Antibody edits against the J domain of diphthamide biosynthesis protein 4

An aspartate from the histidine-proline-aspartate motif that marks J domains sat within the site studied here. The target was the J domain of diphthamide biosynthesis protein 4 from Gibberella zeae, and the binder was an antibody Fv. All structures and binding effects were computed, and only experiments could confirm them.

Target sequence: THYQVLNITSALLDTQHDSTPLIKRAYHRALLRNHPDKVANSDPSSVFFTVDQITTALNVLSSPSARVAYDAAL

Starting design: VH: QVQLVQSGAEVKKPGASVKVSCKAFGYTFTSSAIHWVRQAPGQGLEWVGWIVPKNGNTNYAQKFQGRVTMTRDTSISTAYMELSRLRSDDTAVYYCARRAIDVDSGIIDVYWGQGTMVTVSS VL: DIQMTQSPSSVSASVGDRVTIACRASQSISVMLNWYQQRPGKAPQLLIYAASYLVSGVPSRFSGSGSGTDFTLTINSLQPEDFATYYCQQIGTYTVTFGGGTKLEIK

Backbone model:
């Protein structure tokens, strides 16, 4: 899920008056966690996400209307 | 403190090979890739390739395929770059570099070796 | 390998000026672009990663923007220490590519 990609929960987002700063920080950490140098030094069993997946997660979860639609389809 | 220490300057004739070493201090050598970058006098930066010390995997820029070999010895925390069939336009400073990434603090930086001048002349 | 086209190759500017440097990738690299500063006789230093994130200790007068193929580095209110050569670097594939560099000189 987009929540797994950014390593955050819908419950955490719902505690925020404005969730955008939290989502942007999660985006930044996800880019670092999935950096090519880290992927190259990882065990084969490690799960990594692409930059496209990380950016899509940011765009969906930071848009109130897109997030509502996404959550409804889960 | 993180430090990369490279071998000394080399003077070579065309057709020879050179092997440059890069010894790592102050971090776990197998925790990050080692990149090699060169810079000819008065010119820009050129990526040569990288090696993953944990498993020895390499990727080389297309220009250097067939002429470069990158290796490492994890017992002495040292990476190597060997360039064969040298020509005058291989004259450059050769750098090794390591990217340090701390996800929790959001910090990323790059640590460079001091550079190794390789001069190729008749 | 992805080609990186950097422009201009040089620029003359005065202390206090605003300078913009451009970098274009031959194919989309999303936000996987870094900016480096290199002073004469020194190794390069990372300024910006992932197009827009400033490295710790880099002054706020530096900013980066862009995604896909078109990227910019902006330096607001140039300082004497900013006169250096600047390089973009793509890390969006298995290989790495630097731009050709932009030399920023004092007018």
């Amino acid at each position: 899920t987009h929540y797994q990609v950014l390593n955050i929960t819908s419950a955490l987002l719902d505690t925020q008056h404005d969730s955008t700063p939290l989502i942007k920080r999660a985006y930044h950490r996800a880019l670092l966690r999935n950096h090519p140098d880290k992927v190259a030094n990882s065990d084969p069993s490690s799960v990594f996400f692409t930059v496209d997946q990380i950016t899509t997660a940011l765009n969906v979860l930071s848009s109130p209307s897109a997030r509502v639609a996404y959550d409804a389809a889960l | 403190q993180v430090q990369l220490v490279q071998s000394g300057a080399e003077v070579k004739k065309p057709g020879a090979s050179v092997k440059v070493s890069c010894k790592a201090f102050g971090y776990t050598f197998t925790s990050s890739a080692i990149h090699w970058v060169r810079q000819a006098p008065g010119q820009g930066l050129e990526w040569v390739g990288w090696i993953v010390p944990k498993n020895g995997n390499t990727n080389y820029a297309q220009k250097f395929q067939g002429r470069v070999t990158m290796t490492r010895d994890t017992s002495i925390s040292t990476a190597y770059m060997e360039l064969s069939r040298l020509r005058s336009d291989d004259t450059a400073v050769y750098y090794c570099a390591r990217r340090a990434i701390d996800v929790d603090s959001g910090i990323i930086d790059v640590y460079w070796g001091q550079g190794t001048m390789v001069t190729v002349s008749s | 390998d992805i080609q990186m086209t950097q422009s201009p190759s040089s620029v003359s500017a005065s202390v206090g000026d605003r300078v913009t440097i451009a970098c274009r990738a031959s194919q989309s690299i999303s936000v996987m672009l870094n900016w480096y500063q290199q002073r004469p006789g020194k190794a390069p230093q990372l300024l910006i990663y992932a197009a827009s994130y400033l490295v710790s200790g880099v002054p706020s007068r530096f900013s980066g923007s862009g995604s896909g193929t078109d990227f910019t580095l902006t330096i607001n209110s140039l300082q004497p220490e900013d006169f250096a050569t600047y390089y973009c670097q793509q890390i969006g594939t298995y290989t790495v590519t630097f731009g050709g560099g932009t030399k920023l000189e004092i007018k």

Binder residues carry H: or L: for the heavy or light chain and are numbered sequentially along each, while target residues have no prefix. At the start, that aspartate, D37, formed a salt bridge with H:R99 and a hydrogen bond with H:H35.

If H:W50L/L:I91G was introduced, as in design 1, binding was predicted to stay about the same. H:W50 in CDR-H2 had rested against P36, D37 and A40, and L:I91 in CDR-L3 against the target's H35. Neither smaller replacement held a contact, and L:M32 lost P36, so the contacts did not explain the tolerance. The starting design was retained.

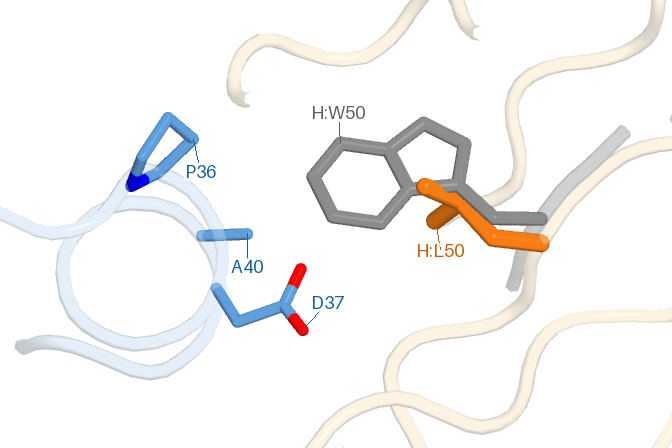
H:W50L is shown near P36, D37 and A40, with the old side chain gray, the new one orange and target residues blue. In every panel, a dashed line is a polar contact in that particular model; the text goes by what most predictions agree on, which may be fewer bonds.

Design 2, H:N55R/H:I101V, could be thought of as a predicted downgrade and was dropped. H:N55 in CDR-H2 had only grazed A40, whereas H:I101 in CDR-H3 had nestled against the target's L32, H35 and K38. Valine, one carbon smaller, may have filled that space poorly, but the complex could not be modelled reliably and either edit could have been responsible.

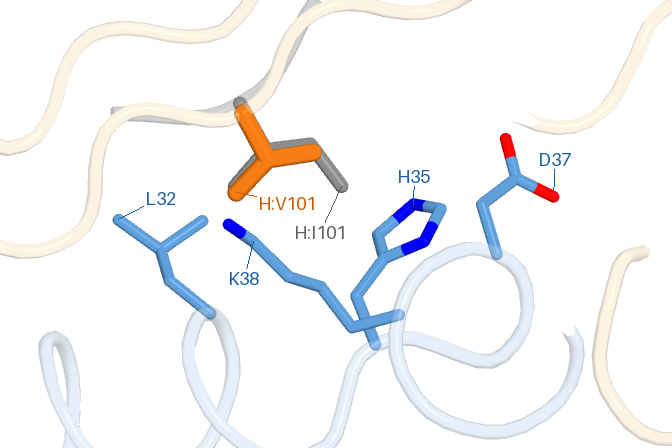
H:I101V is shown with target residues L32, H35, D37 and K38.

Following H:S32T in design 3, the target was predicted to be bound far worse than by the best design so far. This CDR-H1 serine had just brushed N41. Threonine's extra methyl may have crowded the loop, although the variant's placement was too uncertain to tell. Serine stayed.

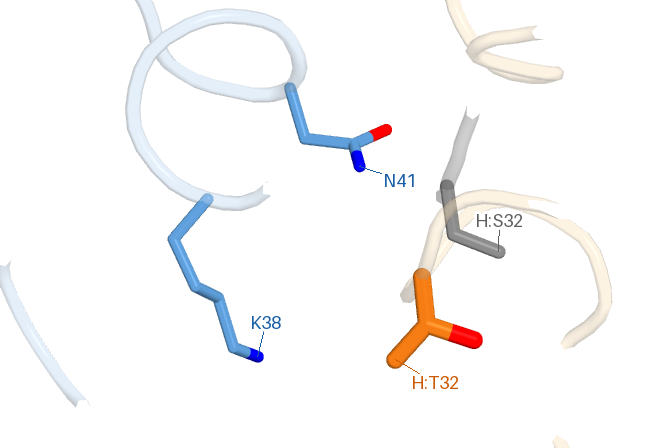
H:S32T is shown with target residues K38 and N41.

With H:S32L/L:Y49L present in design 4, computed binding appeared greatly diminished. The pair again enlarged the serine near N41, and removed a framework tyrosine that had hydrogen-bonded to H28 and lain against H28 and L32. Leucine could supply neither the hydroxyl nor the ring. No trustworthy structure emerged, the two effects could not be separated, and both edits were discarded.

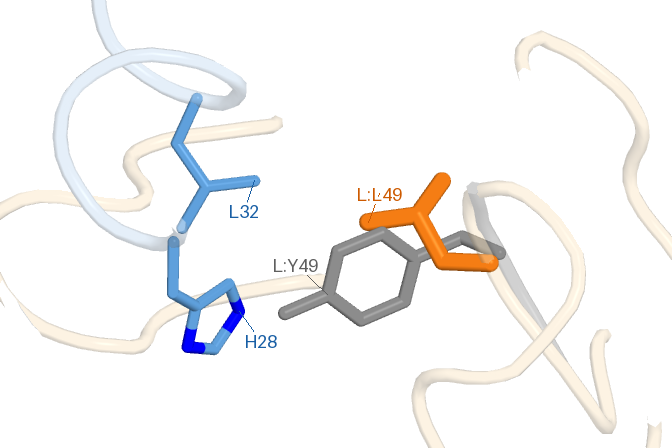
L:Y49L is shown laid onto the earlier design's pose, with target residues H28 and L32.

Design 5 was the L:V31I variant, whose predicted binding was on par with the best design so far. The CDR-L1 valine had touched only the target's L31. Isoleucine also reached Y27 and V51, and L:Y49 picked up L31. The wider hydrophobic contact brought no evident benefit, and the edit was not kept.

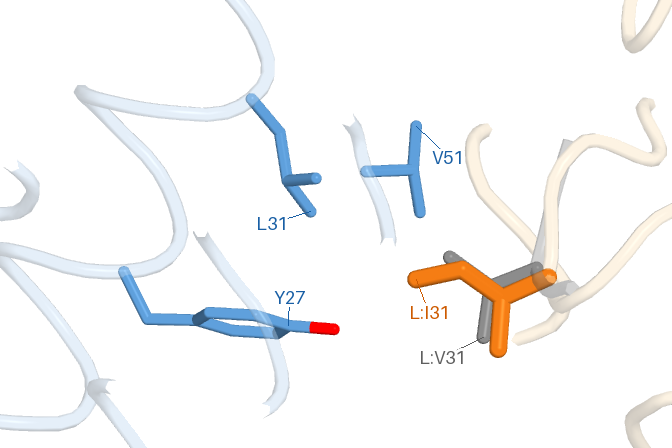
L:V31I is shown with target residues Y27, L31 and V51.

Per the model, L:M32S in design 6 probably enhanced recognition, and it was carried forward. The CDR-L1 methionine had pressed against P36 and V51, while serine only skimmed V51. Lost contact did not explain a gain, though the long, flexible methionine may have been costly to accommodate.

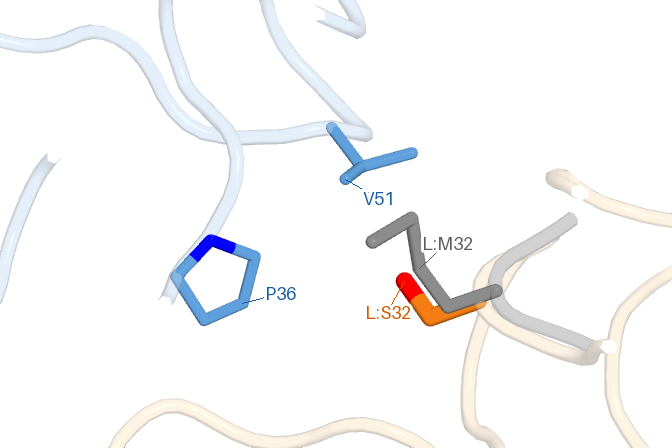
L:M32S is shown with target residues P36 and V51.

If H:I101W was added, as in design 7, binding was predicted to weaken sharply. Isoleucine had fitted against the target's L32, H35 and K38, and the tryptophan variant could not be placed with confidence. Its rigid double ring was plausibly too bulky there, and isoleucine remained.

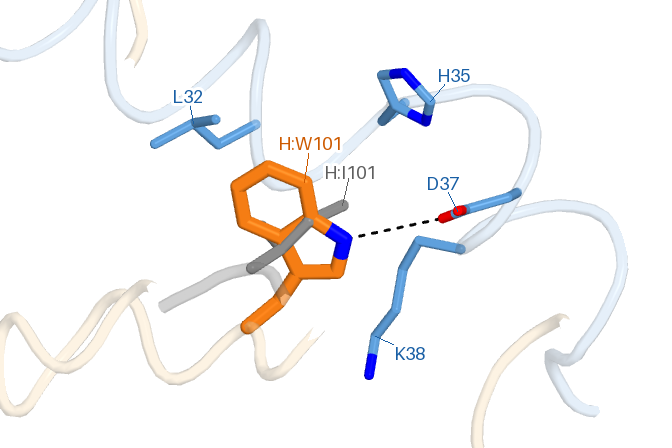
H:I101W is shown with target residues L32, H35, D37 and K38.

H:N57R, in design 8, amounted to a neutral edit for predicted binding and was left out. The CDR-H2 asparagine had made no lasting contact, and the longer arginine only just reached A40 and S42, neither of which offered an opposite charge.

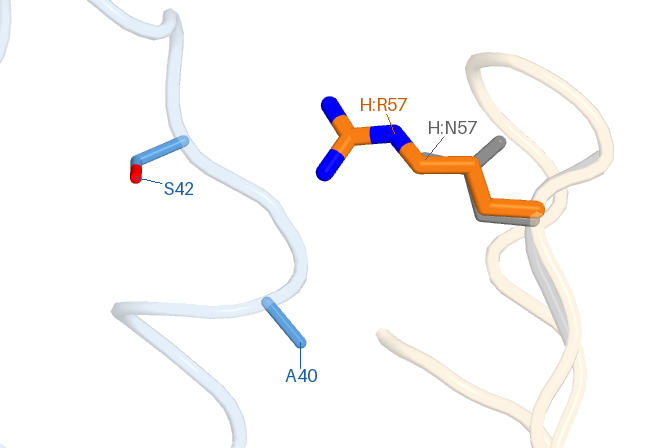
H:N57R is shown with target residues A40 and S42.

Following H:I108L in design 9, the target was expected to be bound better than by the best design so far, and the edit was kept. Both side chains at this CDR-H3 position leaned on the target's L32. Moving the branch point one carbon outward may have suited that helical surface, though the contacts showed no difference.

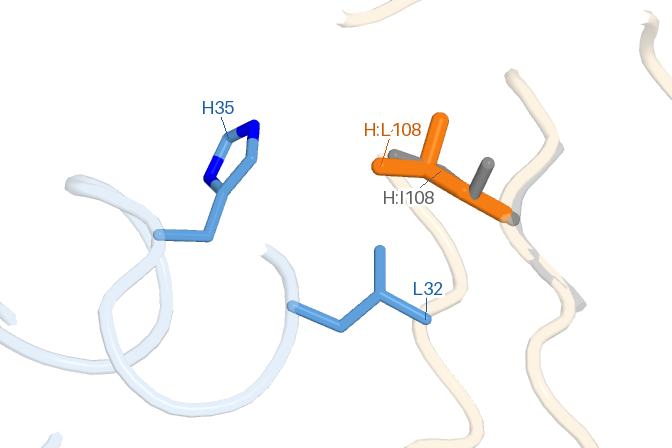
H:I108L is shown with target residues L32 and H35.

In the presence of H:N55S/L:S30I, design 10, modelled binding appeared much diminished. H:N55 had scarcely met A40, but L:S30 in CDR-L1 had sat against V51 and hydrogen-bonded to D52. Replacing a hydroxyl with hydrocarbon beside a carboxylate was a plausible cost, though neither edit was tried alone and the structure was unreliable. Neither was kept.

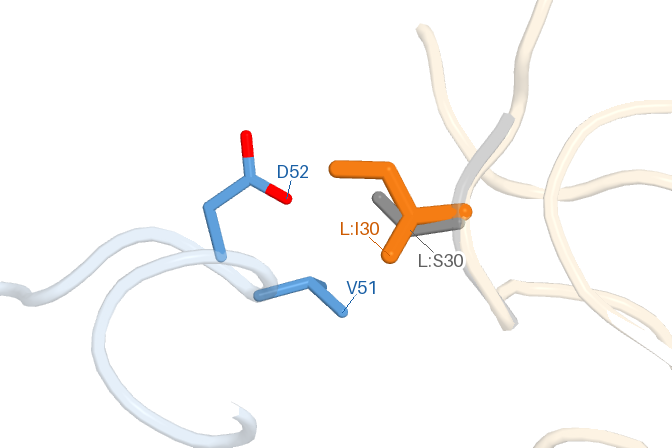
L:S30I is shown with target residues V51 and D52.

Design 11 was the L:I91V variant, and its predicted binding was weaker than that of the best design so far. By then this CDR-L3 isoleucine lay against P36, which valine hardly reached. Looser packing was a tempting explanation, but glycine had been tolerated in design 1, so any need for bulk apparently depended on the surrounding residues. Isoleucine stayed.

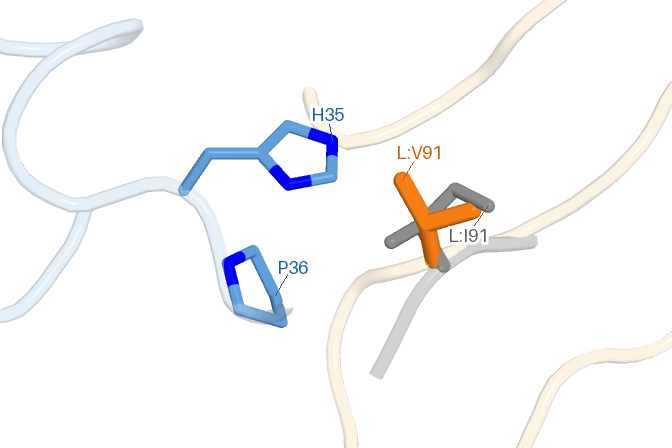
L:I91V is shown with target residues H35 and P36.

According to the model, L:G92S in design 12 probably left recognition intact. The CDR-L3 glycine had made glancing contact with P36, serine found no steady partner, and H:W50 slipped off D37. These changes seemed to matter little, and the edit was not adopted.

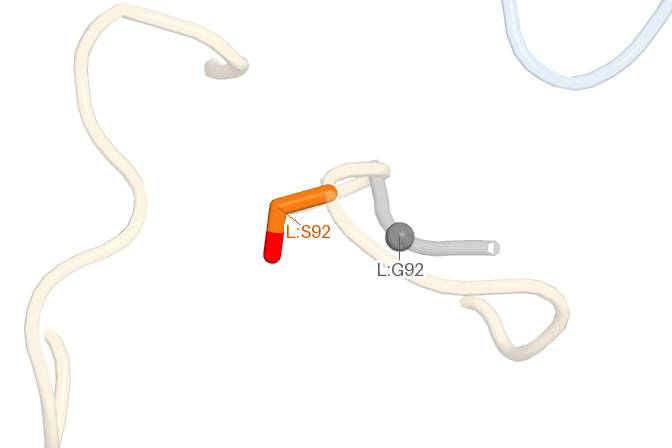
L:G92S is shown with no target residue close enough to be drawn.

If H:A33V was introduced, as in design 13, binding was predicted to improve. The CDR-H1 alanine had held no contact, whereas valine met D37, and H:H35 also settled against that aspartate. Closer packing there presumably outweighed the loss of both the H:W50 contact with D37 and the salt bridge from H:K54 to D43. The edit was carried forward.

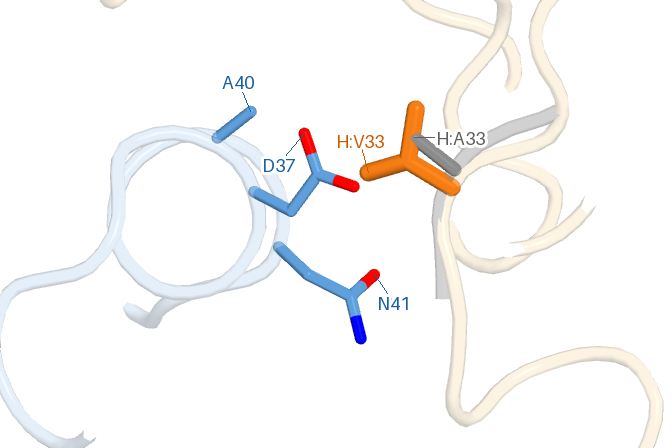
H:A33V is shown with target residues D37, A40 and N41.

Design 14, L:G92Y/L:Y94L, could be thought of as a predicted upgrade, and both CDR-L3 edits were kept. Where glycine had grazed P36, L:Y92 lay against V51 and D52 and hydrogen-bonded to D52, while L:S30 lost its own bond to that residue. Tyrosine apparently had the reach that serine had lacked. Neither L:Y94 nor L:L94 engaged the target steadily, but the gain could not be assigned to one edit.

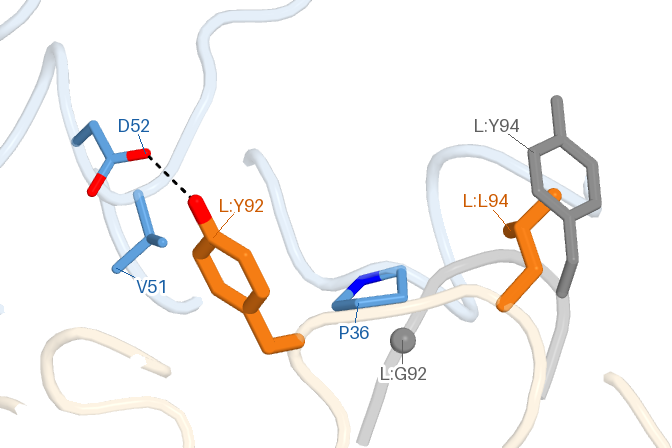
L:G92Y/L:Y94L is shown with target residues P36, V51 and D52.

Following H:N57R/H:R99Y in design 15, the target was predicted to be bound far worse than by the best design so far. In CDR-H3, tyrosine still touched the target's H35 and D37 but could not form arginine's salt bridge. Elsewhere, H:L108 gained the target's H35, L:S30 regained its bond to D52, and L:Y92 lost V51. Since H:N57R made no stable contact and had earlier been neutral alone, the missing charge pair was the likelier cause. Both edits were dropped.

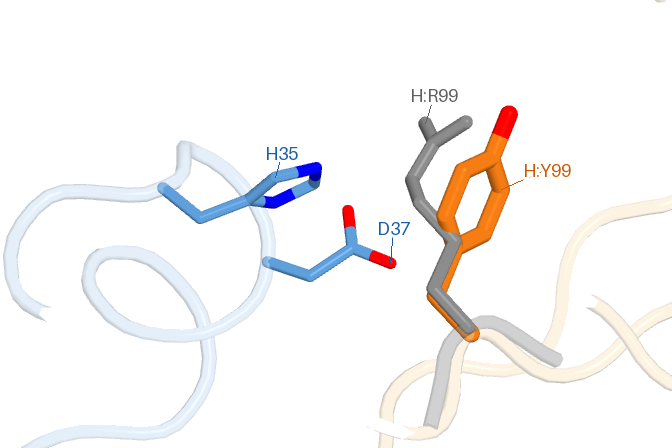
H:R99Y is shown with target residues H35 and D37.

The best design overall was design 14, which carried H:A33V/H:I108L/L:M32S/L:G92Y/L:Y94L. It was predicted to bind far better than the start, with a confidently modelled interface.

Final design: VH: QVQLVQSGAEVKKPGASVKVSCKAFGYTFTSSVIHWVRQAPGQGLEWVGWIVPKNGNTNYAQKFQGRVTMTRDTSISTAYMELSRLRSDDTAVYYCARRAIDVDSGILDVYWGQGTMVTVSS VL: DIQMTQSPSSVSASVGDRVTIACRASQSISVSLNWYQQRPGKAPQLLIYAASYLVSGVPSRFSGSGSGTDFTLTINSLQPEDFATYYCQQIYTLTVTFGGGTKLEIK

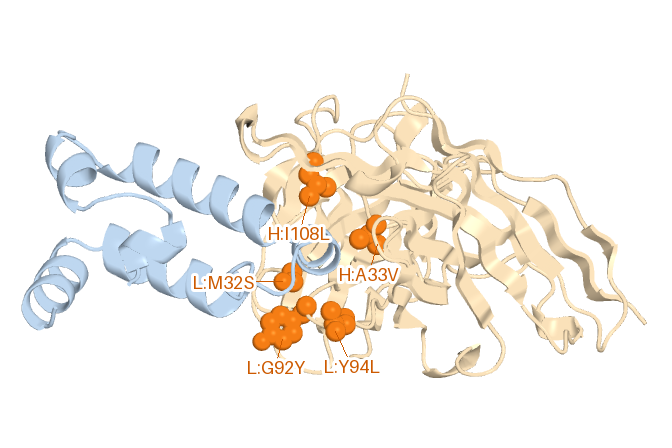
The whole final complex is shown with the target pale blue, the binder pale orange and the side chains that differ from the start as orange spheres.

The predictions favored a binder that met D37 with the positive charge of H:R99, a hydrogen bond from H:H35 and compact packing from H:V33. Around the target's L32 they favored medium aliphatic side chains, H:I101 and H:L108, alongside H:V103, with the aromatic L:Y49 and L:Y53 against H28. The preferred light chain also had isoleucine at L:91 against P36, a small serine at L:32, and tyrosine at L:92 reaching V51 and D52, tested only together with leucine at L:94. The clearest things to avoid were enlarging H:S32 and putting a bulky ring at H:101. Paired edits also cautioned, less directly, against shortening H:I101, removing the charge of H:R99, or replacing L:S30 or L:Y49 with purely hydrophobic residues.